# Nanobody substitutions against arsenate reductase

The target is arsenate reductase from Bacteroidota.

Target sequence: MEHKKKIEMELKFIYNSNQLKEREALAYIKSLDKHVINELDVHKMNITESQLADLARKLDVEVAGLLDEEKEYYQDNLKGKDLSENDILGIIASHPEVLKTPIVSSHESATFVGSSYDFNNIDLEFSSNKGELSNPDEKDN

Starting nanobody, numbered sequentially along the chain: QLQLVESGGGLVQAGGSMRLSCAASRNIRLFYFGWHRQAPGKQRELVAKIGWRKTSYADSVKGRFTISRDNTKNTVYLQMNSLKVEDTAVYYCAAHSVLTGRFYWGQGTQVTVSS

Co-folded model of the target and the binder:
Amino acid sequence: MEHKKKIEMELKFIYNSNQLKEREALAYIKSLDKHVINELDVHKMNITESQLADLARKLDVEVAGLLDEEKEYYQDNLKGKDLSENDILGIIASHPEVLKTPIVSSHESATFVGSSYDFNNIDLEFSSNKGELSNPDEKDN
Amino acid sequence: QLQLVESGGGLVQAGGSMRLSCAASRNIRLFYFGWHRQAPGKQRELVAKIGWRKTSYADSVKGRFTISRDNTKNTVYLQMNSLKVEDTAVYYCAAHSVLTGRFYWGQGTQVTVSS
């Protein structure tokens, strides 16, 4: 069956439970009752460097794109520094609050959640794109 | 705020080649990019998109067009080969911020393919 109708997916919701907006986003996506939601709360669970590297691949961003520049840890310790990818992975694994969250991930792809209220427009099949850049699904790259 | 300026358009004979450029006003490492086009009387359509490493193309241009990015020059390109009259359109560069989800558009560059 090639995905022509609604297909239930198993999605991982990666978030920081310290943030009210992210708890609200989680509640909203669960209320849609469209997909199986597996929670990964970076406040409560360790996330490894290899998991973070895999996340960057699924998001299709450089590793530095995982950093939340608005966090105090970033502003105080990372801003303006020339950090290698390995440095960044280690920093996020040690200080997971600096990871940009929420992220929704499937087996093959992932996307940042820009707003808890934009989930109606999320196309999580194969891409990190938003609606204006939505296109026919890519089959390989 | 991100500004995008397209260049490289013009007149070309069918079967010819052309490369469009999209120069960005700042570092592009945290942006996804796409090229869109709009022919007279038609809706704007996505032609190609590129993330950090992954690309995809509309069926109508697959195999003929190649999107690429040079992050050190803050520039995105669209190489167009085997051009057809049907490729005649205004081509727009679009950027999508990884961090904010906001879209930014260039003013467009005209591509005219003559028989």

Every structure and binding effect here comes from computation, and none has been measured.

## V98T/F103Y

How is predicted binding affected by V98T/F103Y? Negatively, and by a lot, so the starting design remains the incumbent.

Both substitutions lie in the binder's CDR3, where V98 rests against target V61 and F112, and F103 only grazes target K130. The variant has no reliable modelled placement. Threonine resembles valine in shape but brings a hydroxyl to a hydrophobic patch. That is a plausible cost, though we cannot separate it from F103Y.

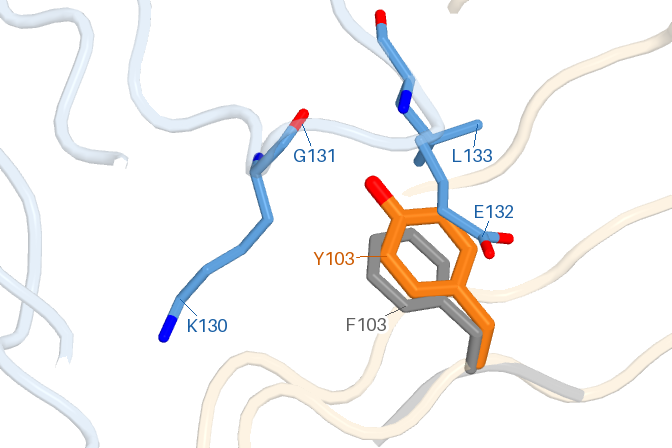
F103Y is laid onto the earlier pose near target K130 and E132, with the old side chain gray, the new one orange and target residues blue. In every panel, a dashed line is a polar contact in that particular model; the description keeps to bonds found in a majority of the models.

## Y32H/V98G

Is binding preserved in the Y32H/V98G variant? No, it is predicted to be reduced, and the incumbent stays.

Binder Y32, in CDR1, hydrogen-bonds to the backbone of target L59, while binder V98 covers target V61 and F112. Glycine has no side chain to cover that patch and may also loosen CDR3. With two changes and no dependable pose for the variant, this remains an inference.

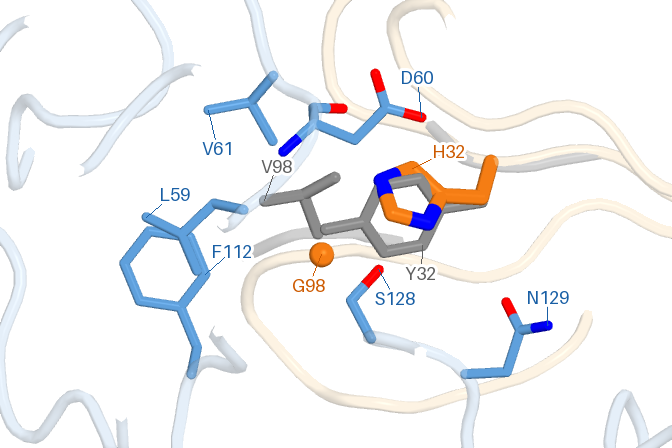
Y32H and V98G are overlaid on the earlier pose beside target L59, D60, V61 and F112.

## T55N

If we make T55N, do we lose affinity? Yes, predicted affinity falls steeply, so T55 is retained.

This CDR2 threonine makes no lasting contact with the target, and the variant cannot be placed with confidence, so contacts do not explain the loss. Perhaps the β-branched side chain helps shape the neighboring binder residues that meet target D60.

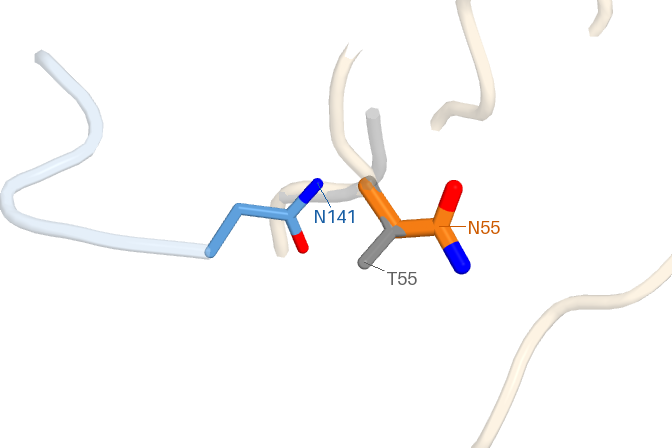
T55N appears on the earlier pose with target N141.

## R53K

Would the R53K variant bind more weakly than the incumbent, or more strongly? Much more weakly, the prediction says, and it is set aside.

Binder R53, in CDR2, hydrogen-bonds to target D60 through its own backbone. Lysine keeps both that backbone and the positive charge, yet no convincing pose emerges. The contacts leave this unexplained, but notice that a conservative substitution need not be harmless.

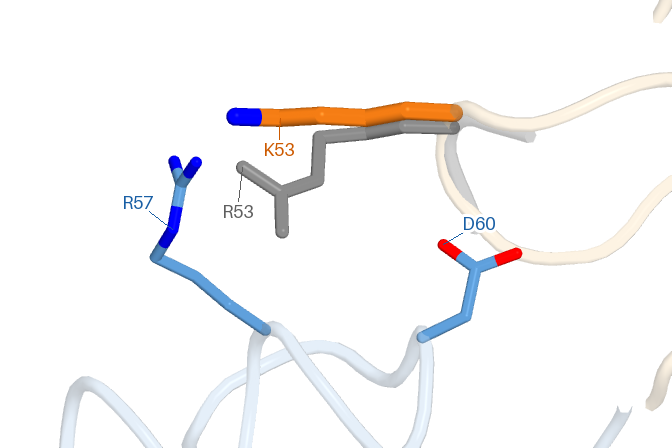
R53K is superimposed on the earlier pose near target R57 and D60.

## L99R

Which tag fits the L99R variant: better, worse or tie? Better, by a large computed margin, and it becomes the incumbent.

In CDR3, leucine lies against K100 in a target loop. With arginine the pose shifts: the side chain lies along target E69 and forms a salt bridge with it, while the backbone hydrogen-bonds to target K100. A long side chain with a charged tip probably suits this spot because it reaches polar partners that leucine cannot use.

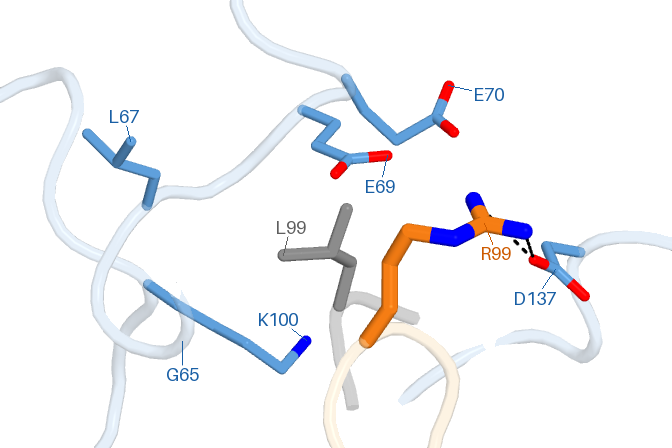
L99R is shown among target G65, L67, E69 and K100.

## R53D/K54N

Should we expect R53D/K54N to leave binding intact, or change it? Expect a large change for the worse; the L99R incumbent stands.

Both CDR2 residues hydrogen-bond to target D60 through their backbones. Binder K54 also leans on D60 and bonds to the backbone of target R57, despite their like charges. The variant has no trustworthy pose. Removing two positive charges and adding a negative one near an aspartate may be the trouble, although neither substitution is tested alone.

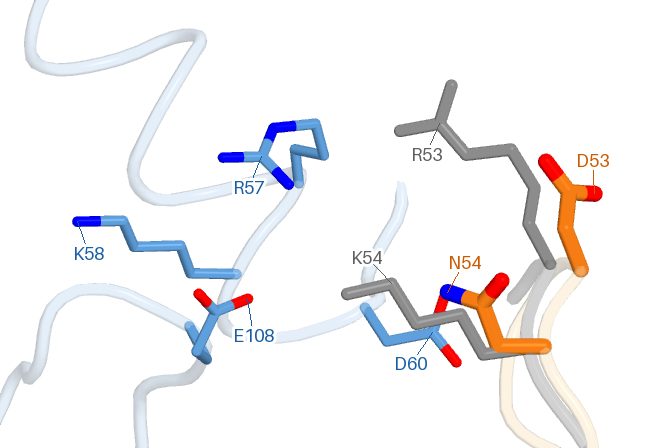
R53D and K54N are laid onto the earlier pose near target R57, K58, D60 and E108.

## R29Q

What does R29Q do to binding? It weakens it greatly in the prediction, so we keep R29.

This CDR1 arginine lies against target E62 and forms a salt bridge with it. Glutamine can hydrogen-bond but carries no charge, and the variant's placement becomes uncertain. The lost charge pair is the likely cause.

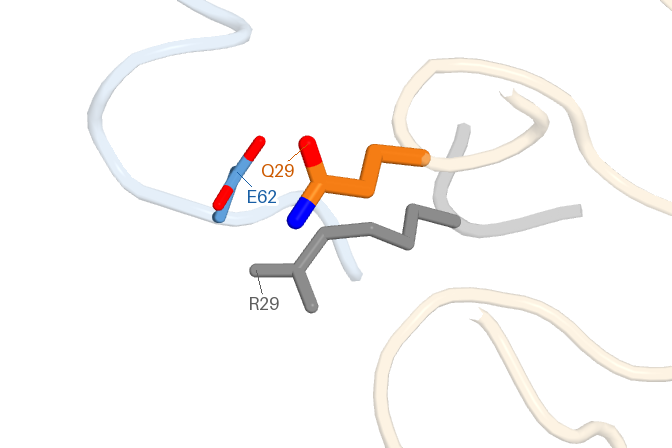
R29Q is shown with target E62.

## G34A

Does the G34A variant preserve binding? Yes, predicted binding is essentially preserved, but without a gain the incumbent keeps G34.

Neither glycine nor alanine at this CDR1 position touches the target consistently. The pose shifts, yet the extra methyl group seems to be tolerated.

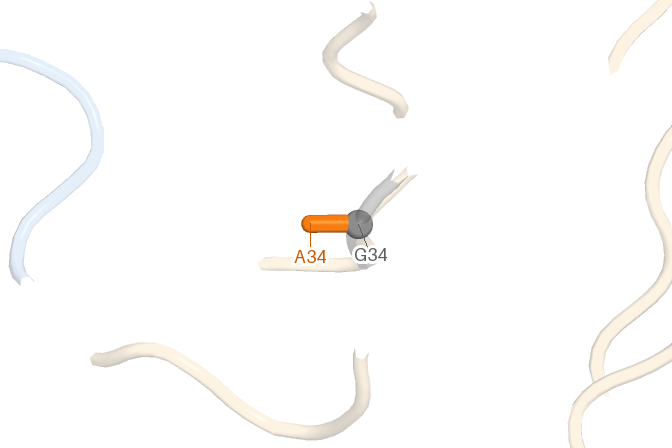
G34A is shown with the old binder laid onto the new pose and no target residue close enough to draw.

## W52E/R102Y

Does making W52E/R102Y cost us affinity? Yes, computed affinity drops sharply, and neither substitution is carried forward.

Binder W52, in CDR2, spreads across the target loop of D60, V61 and E62, and its backbone hydrogen-bonds to D60. Binder R102, in CDR3, merely brushes target N141. The variant finds no reliable pose. We may suspect W52E, which trades a broad ring for a negative charge beside two acidic residues, but the pair does not isolate it.

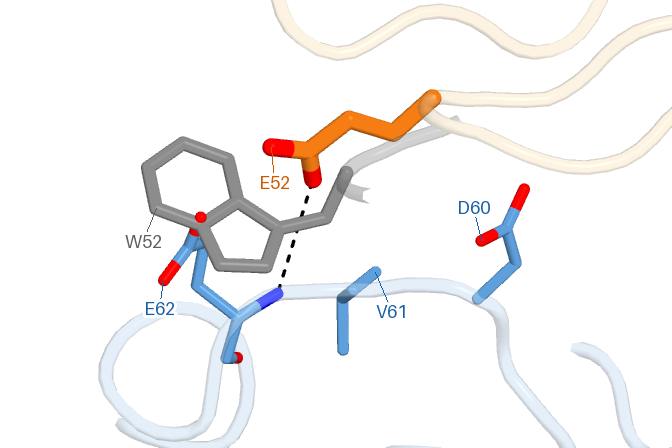
W52E is shown beside target D60, V61 and E62.

## Y32R/K54R

Is Y32R/K54R likely to bind more strongly than the incumbent, or more weakly? Far more weakly, as modelled, so the incumbent holds.

In a shifted pose, binder R32 keeps the hydrogen bond to the target L59 backbone but lacks the packing that Y32 has with target V61 in the incumbent. Binder R54 keeps the bonds to target R57 and D60 and adds one to the backbone of target E108. Lost packing or the cost of burying charge might outweigh that addition. An extra hydrogen bond does not guarantee a better design.

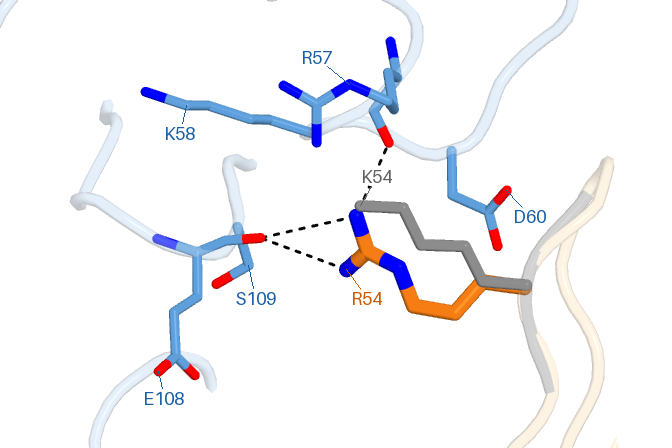
K54R is shown near target R57, D60 and E108, with the old binder laid onto the new pose.

## A94F

Better, worse or tie for A94F? Worse in predicted binding, so A94 stays.

Neither residue at this position, at the base of CDR3, makes a steady target contact, yet the variant adopts a different pose. Direct contacts offer no explanation, though the bulky ring may alter how the loop sits.

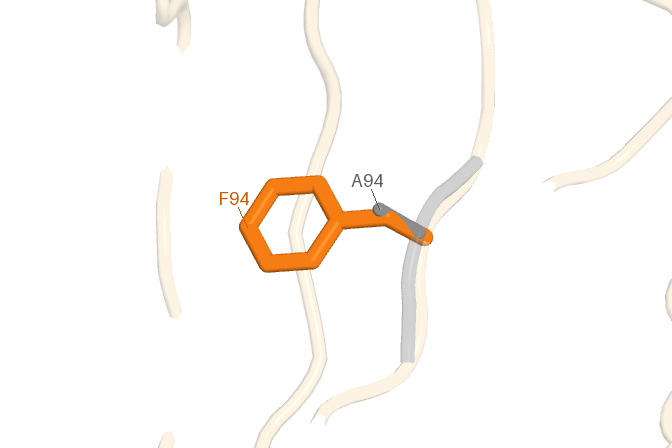
A94F is shown with the old binder overlaid on the new pose and no target residue near enough to appear.

## R29T/R99I

Will R29T/R99I leave binding intact, or change it? It is predicted to change it much for the worse, and both arginines are kept.

Binder R29 pairs with target E62, and binder R99 with target E69. Threonine and isoleucine can form neither salt bridge, and the variant has no well-defined placement. The loss agrees with R29Q and L99R, although we cannot apportion it between the two positions.

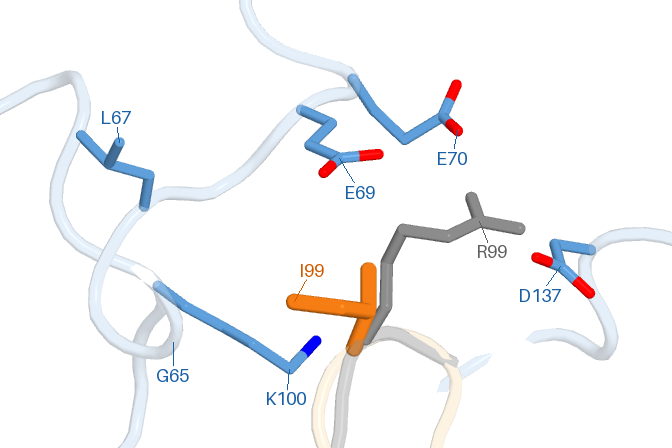
R99I is placed on the earlier pose among target G65, L67, E69 and K100.

## Y32H

How is binding affected by Y32H alone? Positively, according to the prediction, and Y32H joins L99R in the incumbent.

Tyrosine bonds to the target L59 backbone and touches target V61. Histidine bonds to the backbones of both L59 and D60 and settles against D60, so a compact polar ring may fit this stretch better. As the pose shifts, binder R53 gains a salt bridge with target E85, and binder R99 exchanges target E69 for the backbones of target G65 and L67. The benefit may therefore be spread across the interface.

Think back to Y32H/V98G. The glycine now looks the likelier culprit, although that variant also lacks L99R.

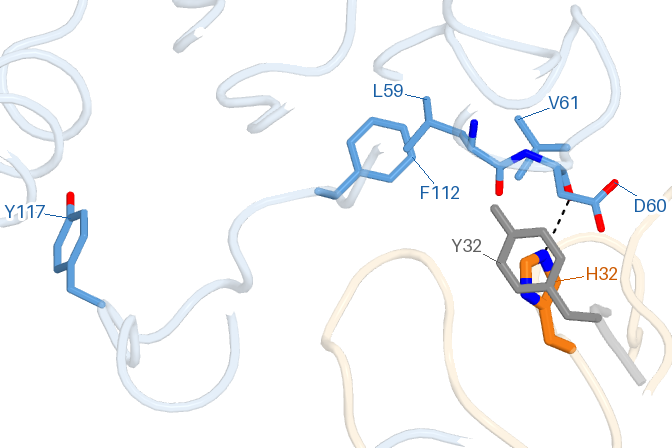
Y32H is shown with target L59, D60, V61 and F112.

## R99W

Is binding maintained in the R99W variant? No, modelled binding is reduced, and R99 remains.

In the incumbent, this arginine bonds to the backbones of target G65 and L67 while lying against target K100 and F112. Tryptophan keeps that packing and adds contact with target G114, including a hydrogen bond between backbones. The shifted pose also brings binder L30 against target V61. The bonds to G65 and L67 disappear, however, which suggests that arginine's polar tip is worth more here than extra packing.

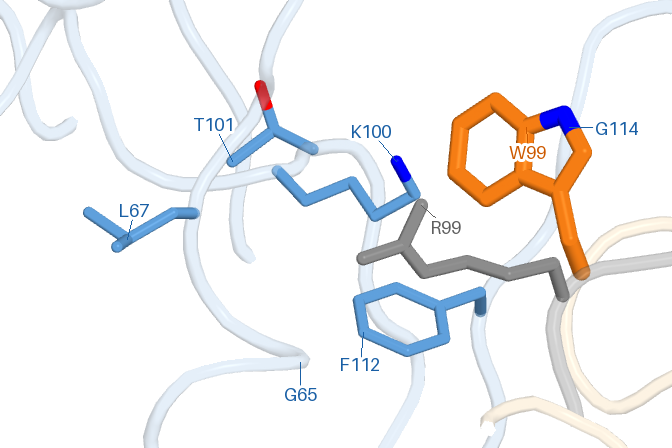
R99W is shown among target G65, L67, K100, F112 and G114.

## R29H

Do we give up affinity with R29H? Yes, predicted affinity falls, and the incumbent is unchanged.

The salt bridge from binder R29 to target E62 gives way to a glancing contact, and the pose shifts. Histidine is shorter and mostly uncharged at neutral pH. Together with the glutamine and threonine variants, it suggests that this position needs reach and positive charge.

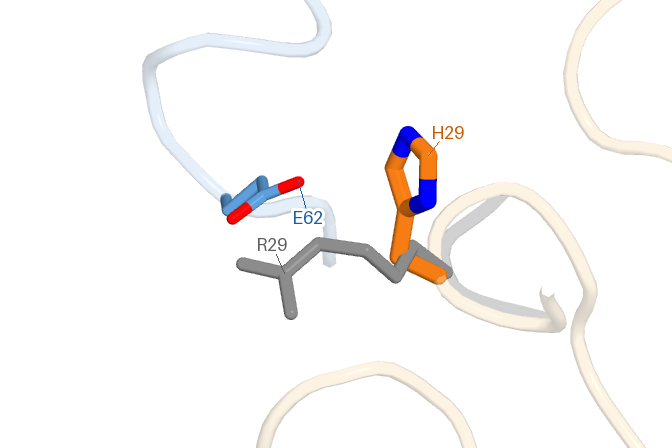
R29H is shown beside target E62.

## H96V/G101H

Would H96V/G101H bind more weakly than the incumbent, or more strongly? More strongly, by prediction, and both substitutions are adopted.

In CDR3, H96 only skims target E125, and valine there makes no steady contact. Binder G101 has no steady contact either, but in the shifted pose H101 hydrogen-bonds to target T111 and the backbone of target F112. This new hold on a target strand is a plausible source of the gain, though H96V may contribute too.

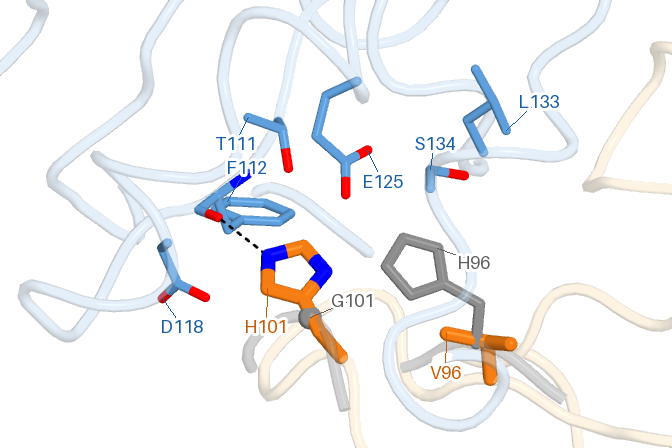
H96V and G101H are shown with target T111, F112, D118 and E125.

## L99R/Y32H/H96V/G101H

The best design overall carries these four substitutions and is predicted to bind far better than the start, with a confidently modelled interface.

Its sequence: QLQLVESGGGLVQAGGSMRLSCAASRNIRLFHFGWHRQAPGKQRELVAKIGWRKTSYADSVKGRFTISRDNTKNTVYLQMNSLKVEDTAVYYCAAVSVRTHRFYWGQGTQVTVSS

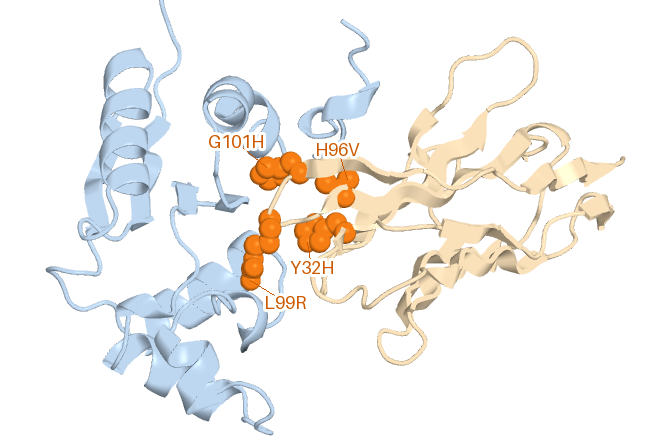
The whole final complex shows the target in pale blue and the binder in pale orange, with the side chains from Y32H, H96V, L99R and G101H as orange spheres.

So what does this target want from a binder? The predictions favor a close grip on its loop of D60, V61 and E62. Binder W52 supplies a broad aromatic face, the backbone of binder residues 52 to 54 hydrogen-bonds to D60, and the small polar ring of binder H32 bonds to the D60 backbone. A long, positive side chain at binder position 29 pairs with target E62.

In CDR3, they favor hydrophobic V98 against target V61 and F112, and an arginine at 99 that reaches the backbones of target G65 and L67. Binder H101, tested only alongside V96, adds hydrogen bonds to the target strand at T111 and F112.

They disfavor neutral replacements at binder position 29, hydrophobic ones at 99, phenylalanine at 94, and even the mild-looking R53K and T55N. Paired substitutions also argue, less firmly, against acidic residues in CDR2 near target D60, threonine or glycine at binder position 98, and arginines placed together at binder positions 32 and 54.